A phenylalanine stands on a loop of the Thoeris anti-defense 2-like domain-containing protein from Leptotrichiaceae, its ring ringed by heavy-chain side chains of a designed antibody Fv. An arginine lies next to it, and another loop of this target presents a lysine, a tryptophan and a pair of asparagines. All structures and binding outcomes here are computed predictions, not measurements.

Target sequence, possibly one domain of the protein: MTFSEAFTIIREDGAKAMRLPKWNNDVRVKVQNLDGTLCNTHPYLYVESRFGRVPWIPNYVELFAKEWEIV

Starting design: VH: QVQLQQSGAELMKPGASVKISCKSTGYTSTRLVMEWIKQRPGHGLEWIGEIRLAYGATNYNEKFKGKATFTADTSSNTAYMQLSSLTFEDSAVYYCARPNSRTMDYLAVYWGQGTSVTVSS VL: DIVMTQSPSSLSASLGGRVTITCKASQDIGKHVGWYQHRPGKGPRLLIHYASDLEPGIPSRFSGGGSGRDYSFNISNLEPEDIATYYCLQDYGLATFGGGTKLEIK

Co-folded model of the target and the binder:
């Protein structure tokens, strides 16, 4: 699926994530939705991996990919 | 054109510690991960572990926990590996390597020239 | 730890010939395997990622395949510069190398 299709799914279901098939098995993109605290002022996308959680800064190869999967 | 420049050869005594540097030049990225690999004569290649330079997060092969310690200086894109309590079995060539930062796979594409560590009494 | 059992440990083959190297993983690794060449006096070089995908600039005489636990690597039309030790590496979890295969050309 496209980035747009995958993103729509994961922003509506916080239990889901998206990834490209050839990424390492532990790597996925998730949405951090607002949780009503002062620590989180806007939703954002982050990468979850064996390195922990960091804000996701996509590149154009990723944004224009058509192989996105929901996990 | 990414280049990895490692520090020079080290002659060490048992029980000492050594710190190897690896500087990445050319392309820089917050996705920069540095891998460390040991090549002991007759034993092939062993993966030691990895560090994400921007955030300092590390993962170690269990075999090397307590032996190897990774640090990084993000302002200079330099990764460091310290080997503690050196023994004869730590005599090897040590490589730093990094993946292509365009992708989220961690297979090393760029390799340093290697740093020889020799431990002898 | 995911163990990669690489076979054979050494090979001897003729110029223009073909060789096959295998790696068996201790669990399903979902094609998360790379193949490296380590020539004497040079650093290791990644040839193949994701089991079968050639790295840019690698000749098509190198190939890989497999799935699940069982992976293979092939060199056809052997050339003198192919004298090296070859390694599989899994990156499904924390990385581990296979034991290596020394290739000699007679």
């Amino acid at each position: 699926m496209t980035f747009s299709e995958a993103f729509t799914i994961i922003r509506e279901d916080g239990a889901k994530a998206m990834r490209l098939p050839k990424w390492n098995n532990d790597v996925r993109v998730k949405v951090q939705n607002l949780d009503g605290t002062l620590c989180n002022t806007h939703p954002y996308l982050y990468v979850e991996s064996r390195f922990g959680r960091v804000p996701w800064i996509p590149n154009y190869v990723e944004l224009f990919a058509k192989e996105w999967e929901i996990v | 054109q990414v280049q990895l420049q490692q520090s020079g050869a080290e002659l060490m005594k048992p029980g000492a510690s050594v710190k190897i540097s690896c500087k990445s030049t050319g392309y820089t990225s917050t996705r920069l991960v540095m891998e460390w690999i040991k090549q002991r004569p007759g034993h092939g290649l062993e993966w030691i572990g990895e560090i994400r330079l921007a955030y300092g997060a590390t993962n170690y092969n269990e075999k090397f926990k307590g032996k190897a310690t990774f640090t990084a200086d993000t302002s200079s894109n330099t990764a460091y590996m310290q080997l503690s309590s050196l023994t004869f079995e730590d005599s090897a060539v040590y490589y730093c390597a990094r993946p292509n930062s365009r992708t989220m796979d961690y297979l090393a594409v760029y390799w340093g020239q290697g740093t020889s560590v020799t431990v002898s009494s | 730890d995911i163990v990669m059992t690489q076979s054979p440990s050494s090979l001897s083959a003729s110029l223009g010939g073909r060789v096959t190297i295998t790696c068996k993983a201790s669990q399903d690794i979902g094609k998360h395997v790379g193949w490296y060449q380590h020539r004497p006096g040079k650093g290791p070089r990644l040839l193949i990622h994701y089991a079968s995908d050639l790295e840019p600039g690698i000749p098509s005489r190198f190939s890989g395949g497999g799935s699940g636990r069982d992976y293979s690597f092939n060199i056809s039309n052997l050339e003198p510069e192919d004298i090296a030790t070859y390694y599989c590496l899994q990156d499904y979890g924390l990385a581990t190398f296979g034991g290596g295969t020394k290739l000699e050309i007679k």

Numbering runs sequentially along each chain, and binder residues are marked VH or VL. At the start, VH V33, E50, R52 and A57 surround target F51, and VH E50 also pairs with target R50. From CDR-H3, VH M104 rests against target W23, V27 and V47, while VH Y106 spans target N24, V27, R50 and F51. The light chain meets target K22, N24 and N25, and VH R31 reaches target I57 and E62.

The mutation VL L94S, in CDR-L3, is predicted to be tolerated, and the starting design remains the running best. The leucine only grazes target R50, and the smaller serine makes no persistent contact. VH Y106 also loses its packing against target V27, without evident cost. The leucine appears to contribute little at this edge of the site.

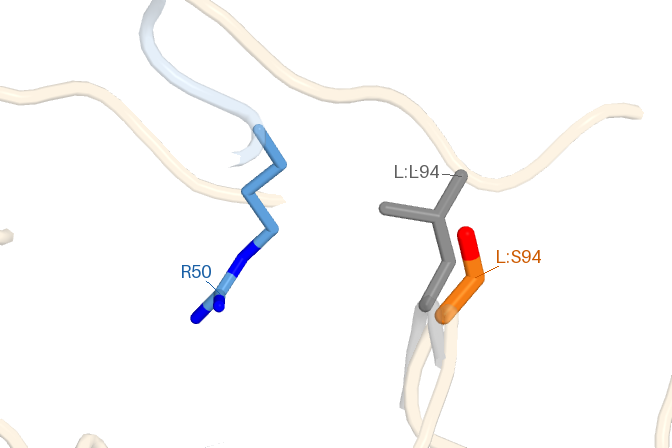
VL L94S near target R50, with the old side chain in gray, the new one in orange and the target in blue. Only one of the repeated predictions is pictured each time, with dashes for its possible hydrogen bonds; the discussion ignores those that don't recur across predictions.

With VL D53F, in CDR-L2, the modelled interface deteriorates, and the mutation is dropped. The aspartate forms a salt bridge with target K22, which an uncharged ring cannot reproduce. The variant cannot be placed reliably on the target, so the lost charge pair is an inference from the starting structure.

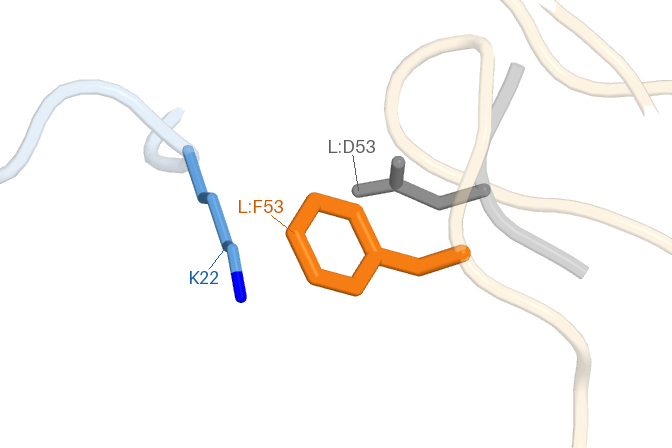
VL D53F beside target K22.

Combining VH N59M in CDR-H2 with VL D53W is predicted to be damaging, and neither is kept. The asparagine lies against target R50, and the tryptophan removes the acidic partner of target K22. No dependable binding geometry emerges. The lost salt bridge could be enough to explain this, leaving the effect of the methionine unknown.

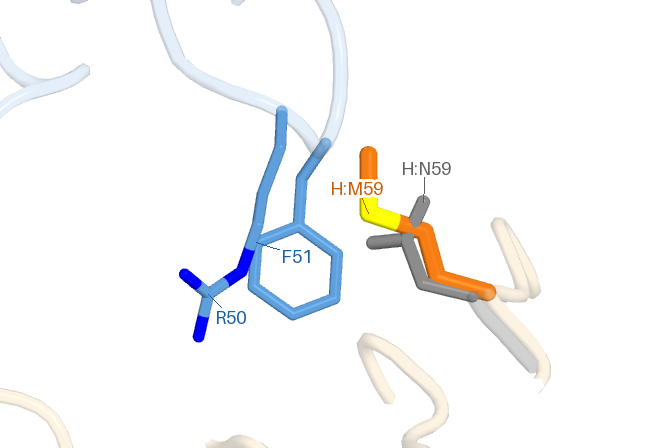
VH N59M near target R50 and F51, with the variant laid onto the earlier design's pose.

VL D53L is expected to reduce affinity, so the running best stands. Again the model finds no convincing arrangement of the complex. Since an aliphatic side chain fares poorly just as the aromatic ones do, the likely common cause is the missing negative charge opposite target K22.

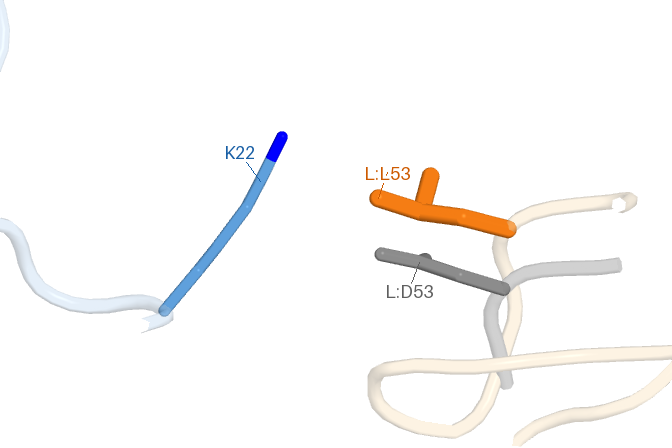
VL D53L beside target K22.

The CDR-H3 mutation VH M104A is predicted to be damaging and is set aside. Methionine lays its long, nonpolar side chain against target W23, V27 and V47, while its backbone hydrogen-bonds to that of target N24. The variant's placement is uncertain. Alanine could in principle keep the backbone bond, but it is probably too short to cover this hydrophobic patch.

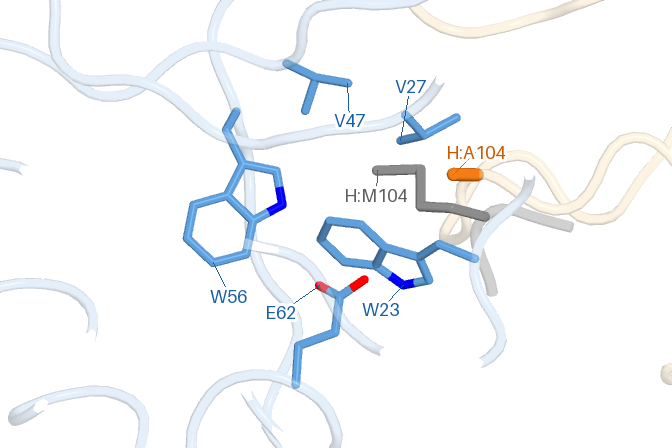
VH M104A with target W23, V27, V47, W56 and E62.

When VH E50W and VH Y106D are made together, the modelled interface deteriorates, and both are discarded. The first removes the CDR-H2 glutamate that pairs with target R50 and touches target F51. The second puts a short carboxylate where a ring lay across target N24, V27, R50 and F51. Either could be costly, and the complex is too poorly defined to show what the new residues do.

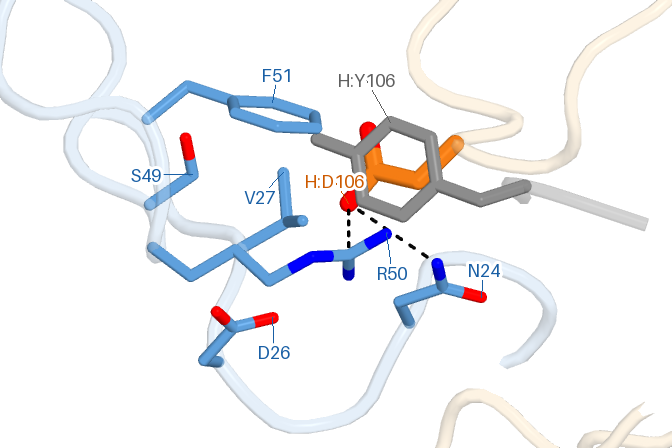
VH Y106D with target N24, D26, V27, S49, R50 and F51.

Pairing VH I51F with VH Y106D is expected to reduce affinity, and the running best is unchanged. The CDR-H2 isoleucine only brushes target F51, whereas the tyrosine packs broadly, and this variant also lacks a trustworthy placement. Suspicion falls on the shared aspartate, whose charge might sit poorly near target D26. It is never tested alone, however, and the added phenylalanine could disturb the VH domain itself.

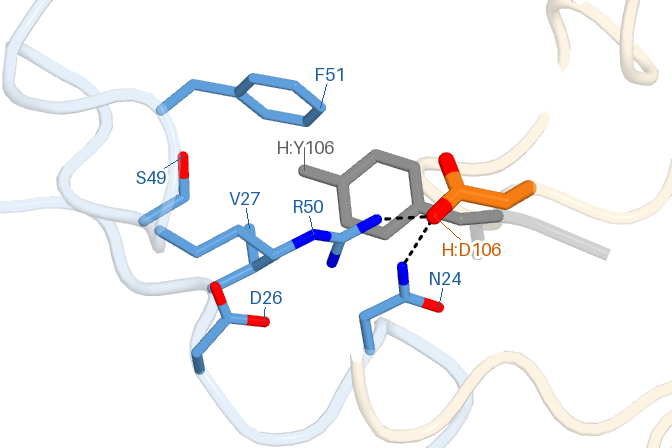
VH Y106D, from the variant that includes VH I51F, with target N24, D26, V27, R50 and F51.

On its own, VH Y106Q is predicted to be tolerated, though it does not replace the running best. Glutamine keeps the backbone hydrogen bond to target N24 and still packs against target N24 and R50, while giving up target V27 and F51. Nearby, VL H32 shifts from target N24 to K22, and VL Y50 picks up target P21. The aromatic ring therefore seems dispensable when a neutral side chain preserves the remaining contacts.

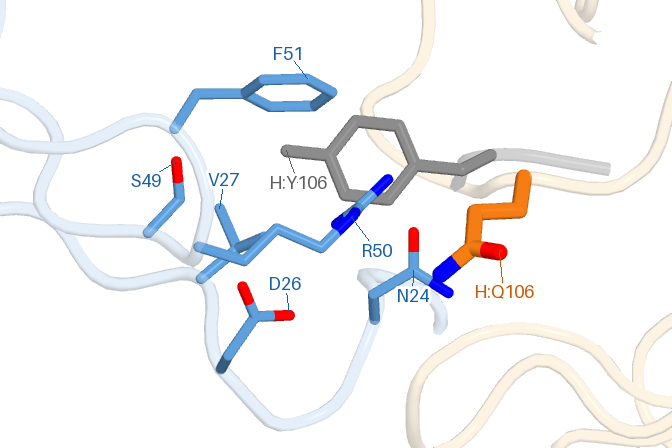
VH Y106Q among target N24, D26, V27, S49, R50 and F51.

With VH D105E, in CDR-H3, the modelled interface improves greatly, and this variant becomes the running best. Aspartate hardly reaches target K22 and N24, but glutamate, longer by a methylene group, packs against the lysine. The charge is the same, so reach is the likely explanation. A carboxylate nearer the lysine may also help electrostatically, although no new salt bridge is seen.

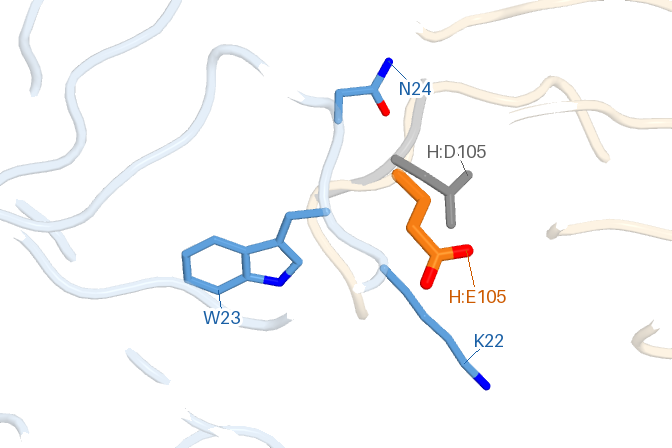
VH D105E facing target K22, W23 and N24.

On this new background, VH R31I with VL Y50F is predicted to be damaging, and the pair is not retained. The CDR-H1 arginine forms a salt bridge with target E62 and a hydrogen bond to the backbone of target I57; isoleucine holds no lasting contact. In CDR-L2, phenylalanine keeps the tyrosine's packing against target K22 and adds target P21. The contacts point toward loss of the arginine, although the two mutations are not separated.

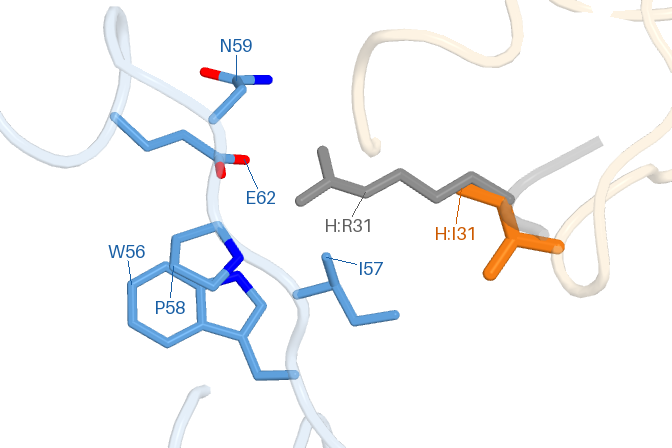
VH R31I with target W56, I57, P58, N59 and E62.

VH M104Y is expected to enhance affinity and joins VH D105E in the running best. Tyrosine preserves the packing against target W23, V27 and V47, along with the backbone bond to target N24, and extends to target W56. Taken with the alanine result, this suggests that the patch rewards fuller coverage, for which a broad ring suits the tryptophans and valines.

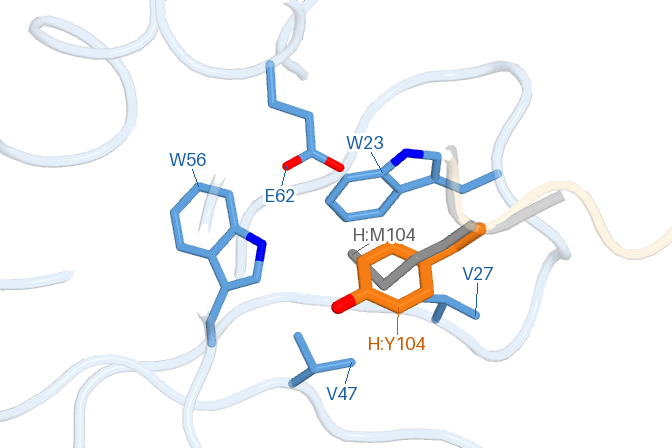
VH M104Y with target W23, V27, V47, W56 and E62.

The combination of VH R31Q and VL D53K is predicted to be severely damaging and is dropped. Neither new side chain engages the target consistently, so the salt bridges to target E62 and K22 disappear, as does the hydrogen bond to target I57. The introduced lysine may also repel target K22. A new hydrogen bond from VL H32 to the backbone of target P21 evidently does not compensate.

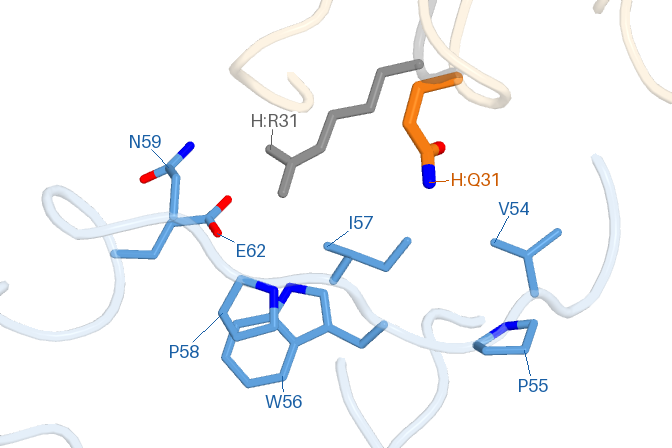
VH R31Q alongside the target stretch from V54 to N59, and target E62.

VH I51V leaves the modelled interface essentially unchanged, and the running best keeps its isoleucine. Both side chains make only glancing contact with target F51, and trimming a methyl group preserves the branched, nonpolar character of the position. VL H32 loses its packing against target N24, with no apparent penalty.

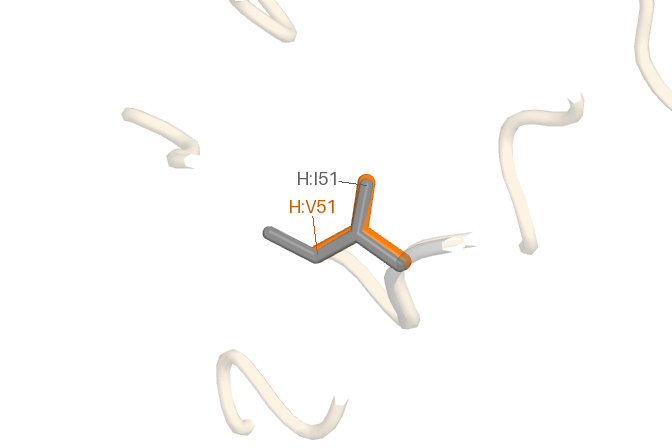
VH I51V, with no target residue close enough to be drawn.

Together, VH Y104L and VH Y106R are expected to reduce affinity sharply, and neither is carried forward. The variant has no reliable placement, so only the former contacts offer clues. Leucine may cover target W23, V27, V47 and W56 less fully than tyrosine, while arginine would bring a positive charge close to target R50. Their shares of the loss cannot be distinguished.

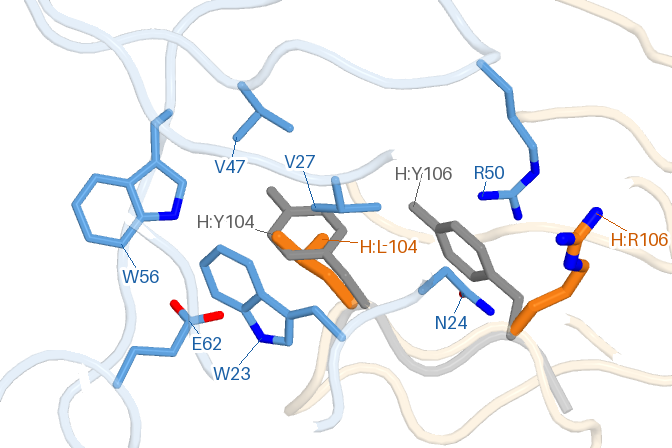
VH Y104L and VH Y106R with target W23, N24, V27, V47, R50 and W56.

VH R52L with VL H32Y is predicted to be advantageous, and both enter the running best. In CDR-H2, leucine packs against target F51 as arginine did, but without a charge. In CDR-L1, histidine lay against target K22 and N24; tyrosine packs along target W23, N24 and N25 and hydrogen-bonds to target R19 and the backbone of target W23. VH Y55 also gains contact with target P55. The new tyrosine makes the more visible change, but either mutation or both could account for the gain.

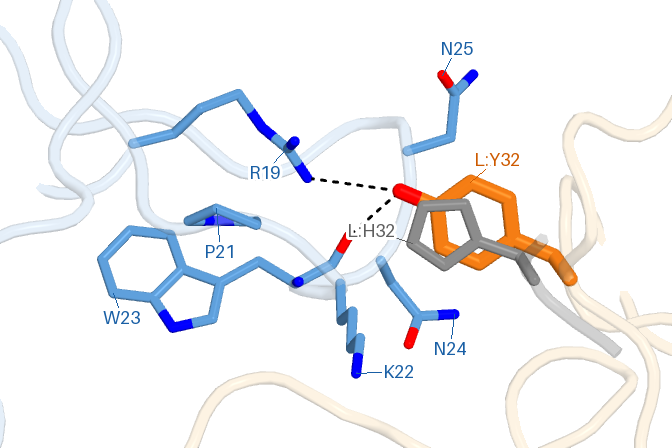
VL H32Y with target R19, P21, K22, W23, N24 and N25.

The modelled interface deteriorates with VH V33N and VH A57W, so the running best stays as it is. Both positions still touch target F51, and the CDR-H2 tryptophan spreads onto target G52, R53 and V54. VH Y106 gains a hydrogen bond to target D26 and VL L94 packs against target R50, while VH Y55 loses target P55. These mostly added contacts do not explain the outcome. A polar asparagine in CDR-H1 may suit the phenyl ring less well than valine, or the tryptophan may crowd its neighbours.

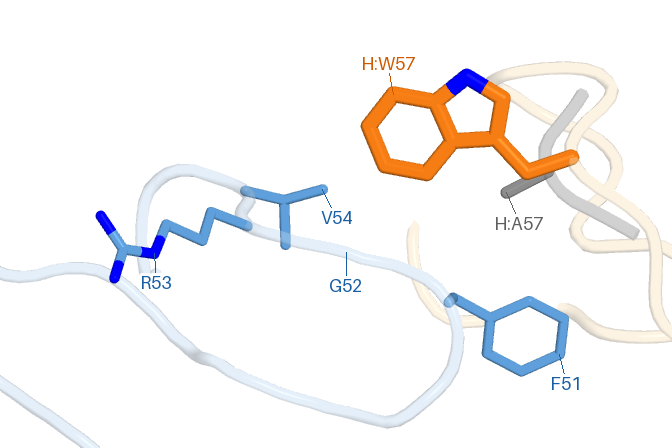
VH A57W with target F51, G52, R53 and V54.

VH L107I with VL D91Y is expected to enhance affinity, and this variant becomes the running best. Neither leucine nor isoleucine at the CDR-H3 position has a stable contact with the target. In CDR-L3, tyrosine retains the backbone hydrogen bond to target N24 but loses the one made by the aspartate side chain. The gain is thus not evident from these contacts; better packing between the binder's own loops is one untested possibility.

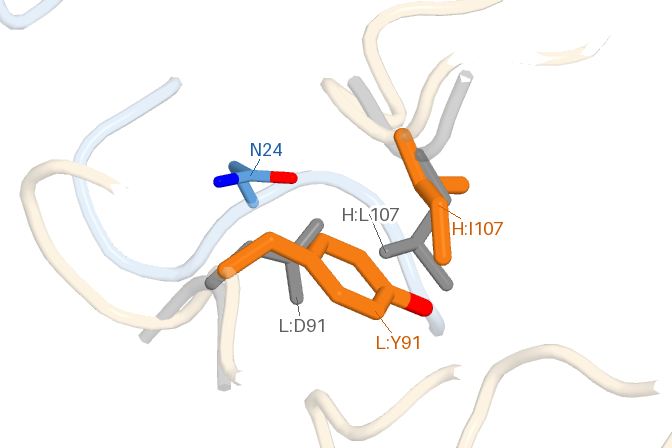
VL D91Y and VH L107I with target N24.

This last variant is the best overall, with a confidently modelled interface and a large predicted advantage over the start. It carries VH R52L, M104Y, D105E and L107I, together with VL H32Y and D91Y. In its complex, the backbone of VL G93 hydrogen-bonds to target R50, while VL Y32 keeps its bond to target W23 but no longer shows the one to target R19.

Final design: VH: QVQLQQSGAELMKPGASVKISCKSTGYTSTRLVMEWIKQRPGHGLEWIGEILLAYGATNYNEKFKGKATFTADTSSNTAYMQLSSLTFEDSAVYYCARPNSRTYEYIAVYWGQGTSVTVSS VL: DIVMTQSPSSLSASLGGRVTITCKASQDIGKYVGWYQHRPGKGPRLLIHYASDLEPGIPSRFSGGGSGRDYSFNISNLEPEDIATYYCLQYYGLATFGGGTKLEIK

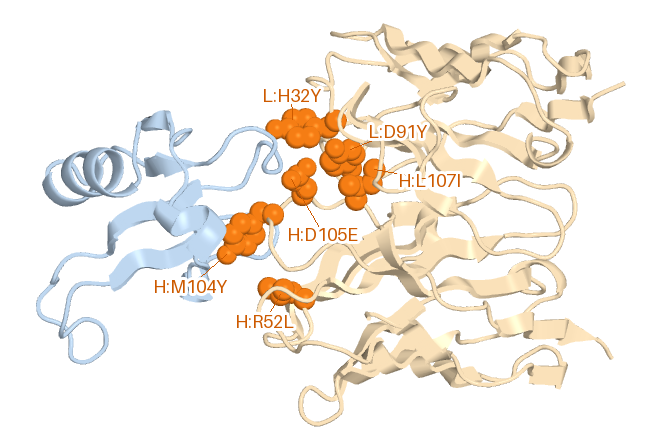
The whole final complex, with the target in pale blue, the binder in pale orange and the side chains that differ from the start as orange spheres.

The predictions favor a binder that holds the target loop from K22 to N25 closely and covers the adjoining hydrophobic patch. The clearest evidence comes from single mutations: glutamate at VH 105 to reach target K22, aspartate at VL 53 to pair with that lysine, and a large aromatic side chain, tyrosine, at VH 104 against target W23, V27, V47 and W56. Backbone hydrogen bonds from VH 104, VH 106 and VL 91 converge on target N24, and VH 106 accepts either tyrosine or glutamine.

Paired mutations lend less certain support to arginine at VH 31 opposite target E62, glutamate at VH 50 opposite target R50, tyrosines at VL 32 and VL 91, and modest nonpolar side chains at VH 33, 52 and 57 around target F51. The predictions argue against hydrophobic or positive residues at VL 53 and a small side chain at VH 104. More tentatively, they disfavor a charge of either sign at VH 106, and added polarity and bulk around target F51, even when the contact area appears to grow.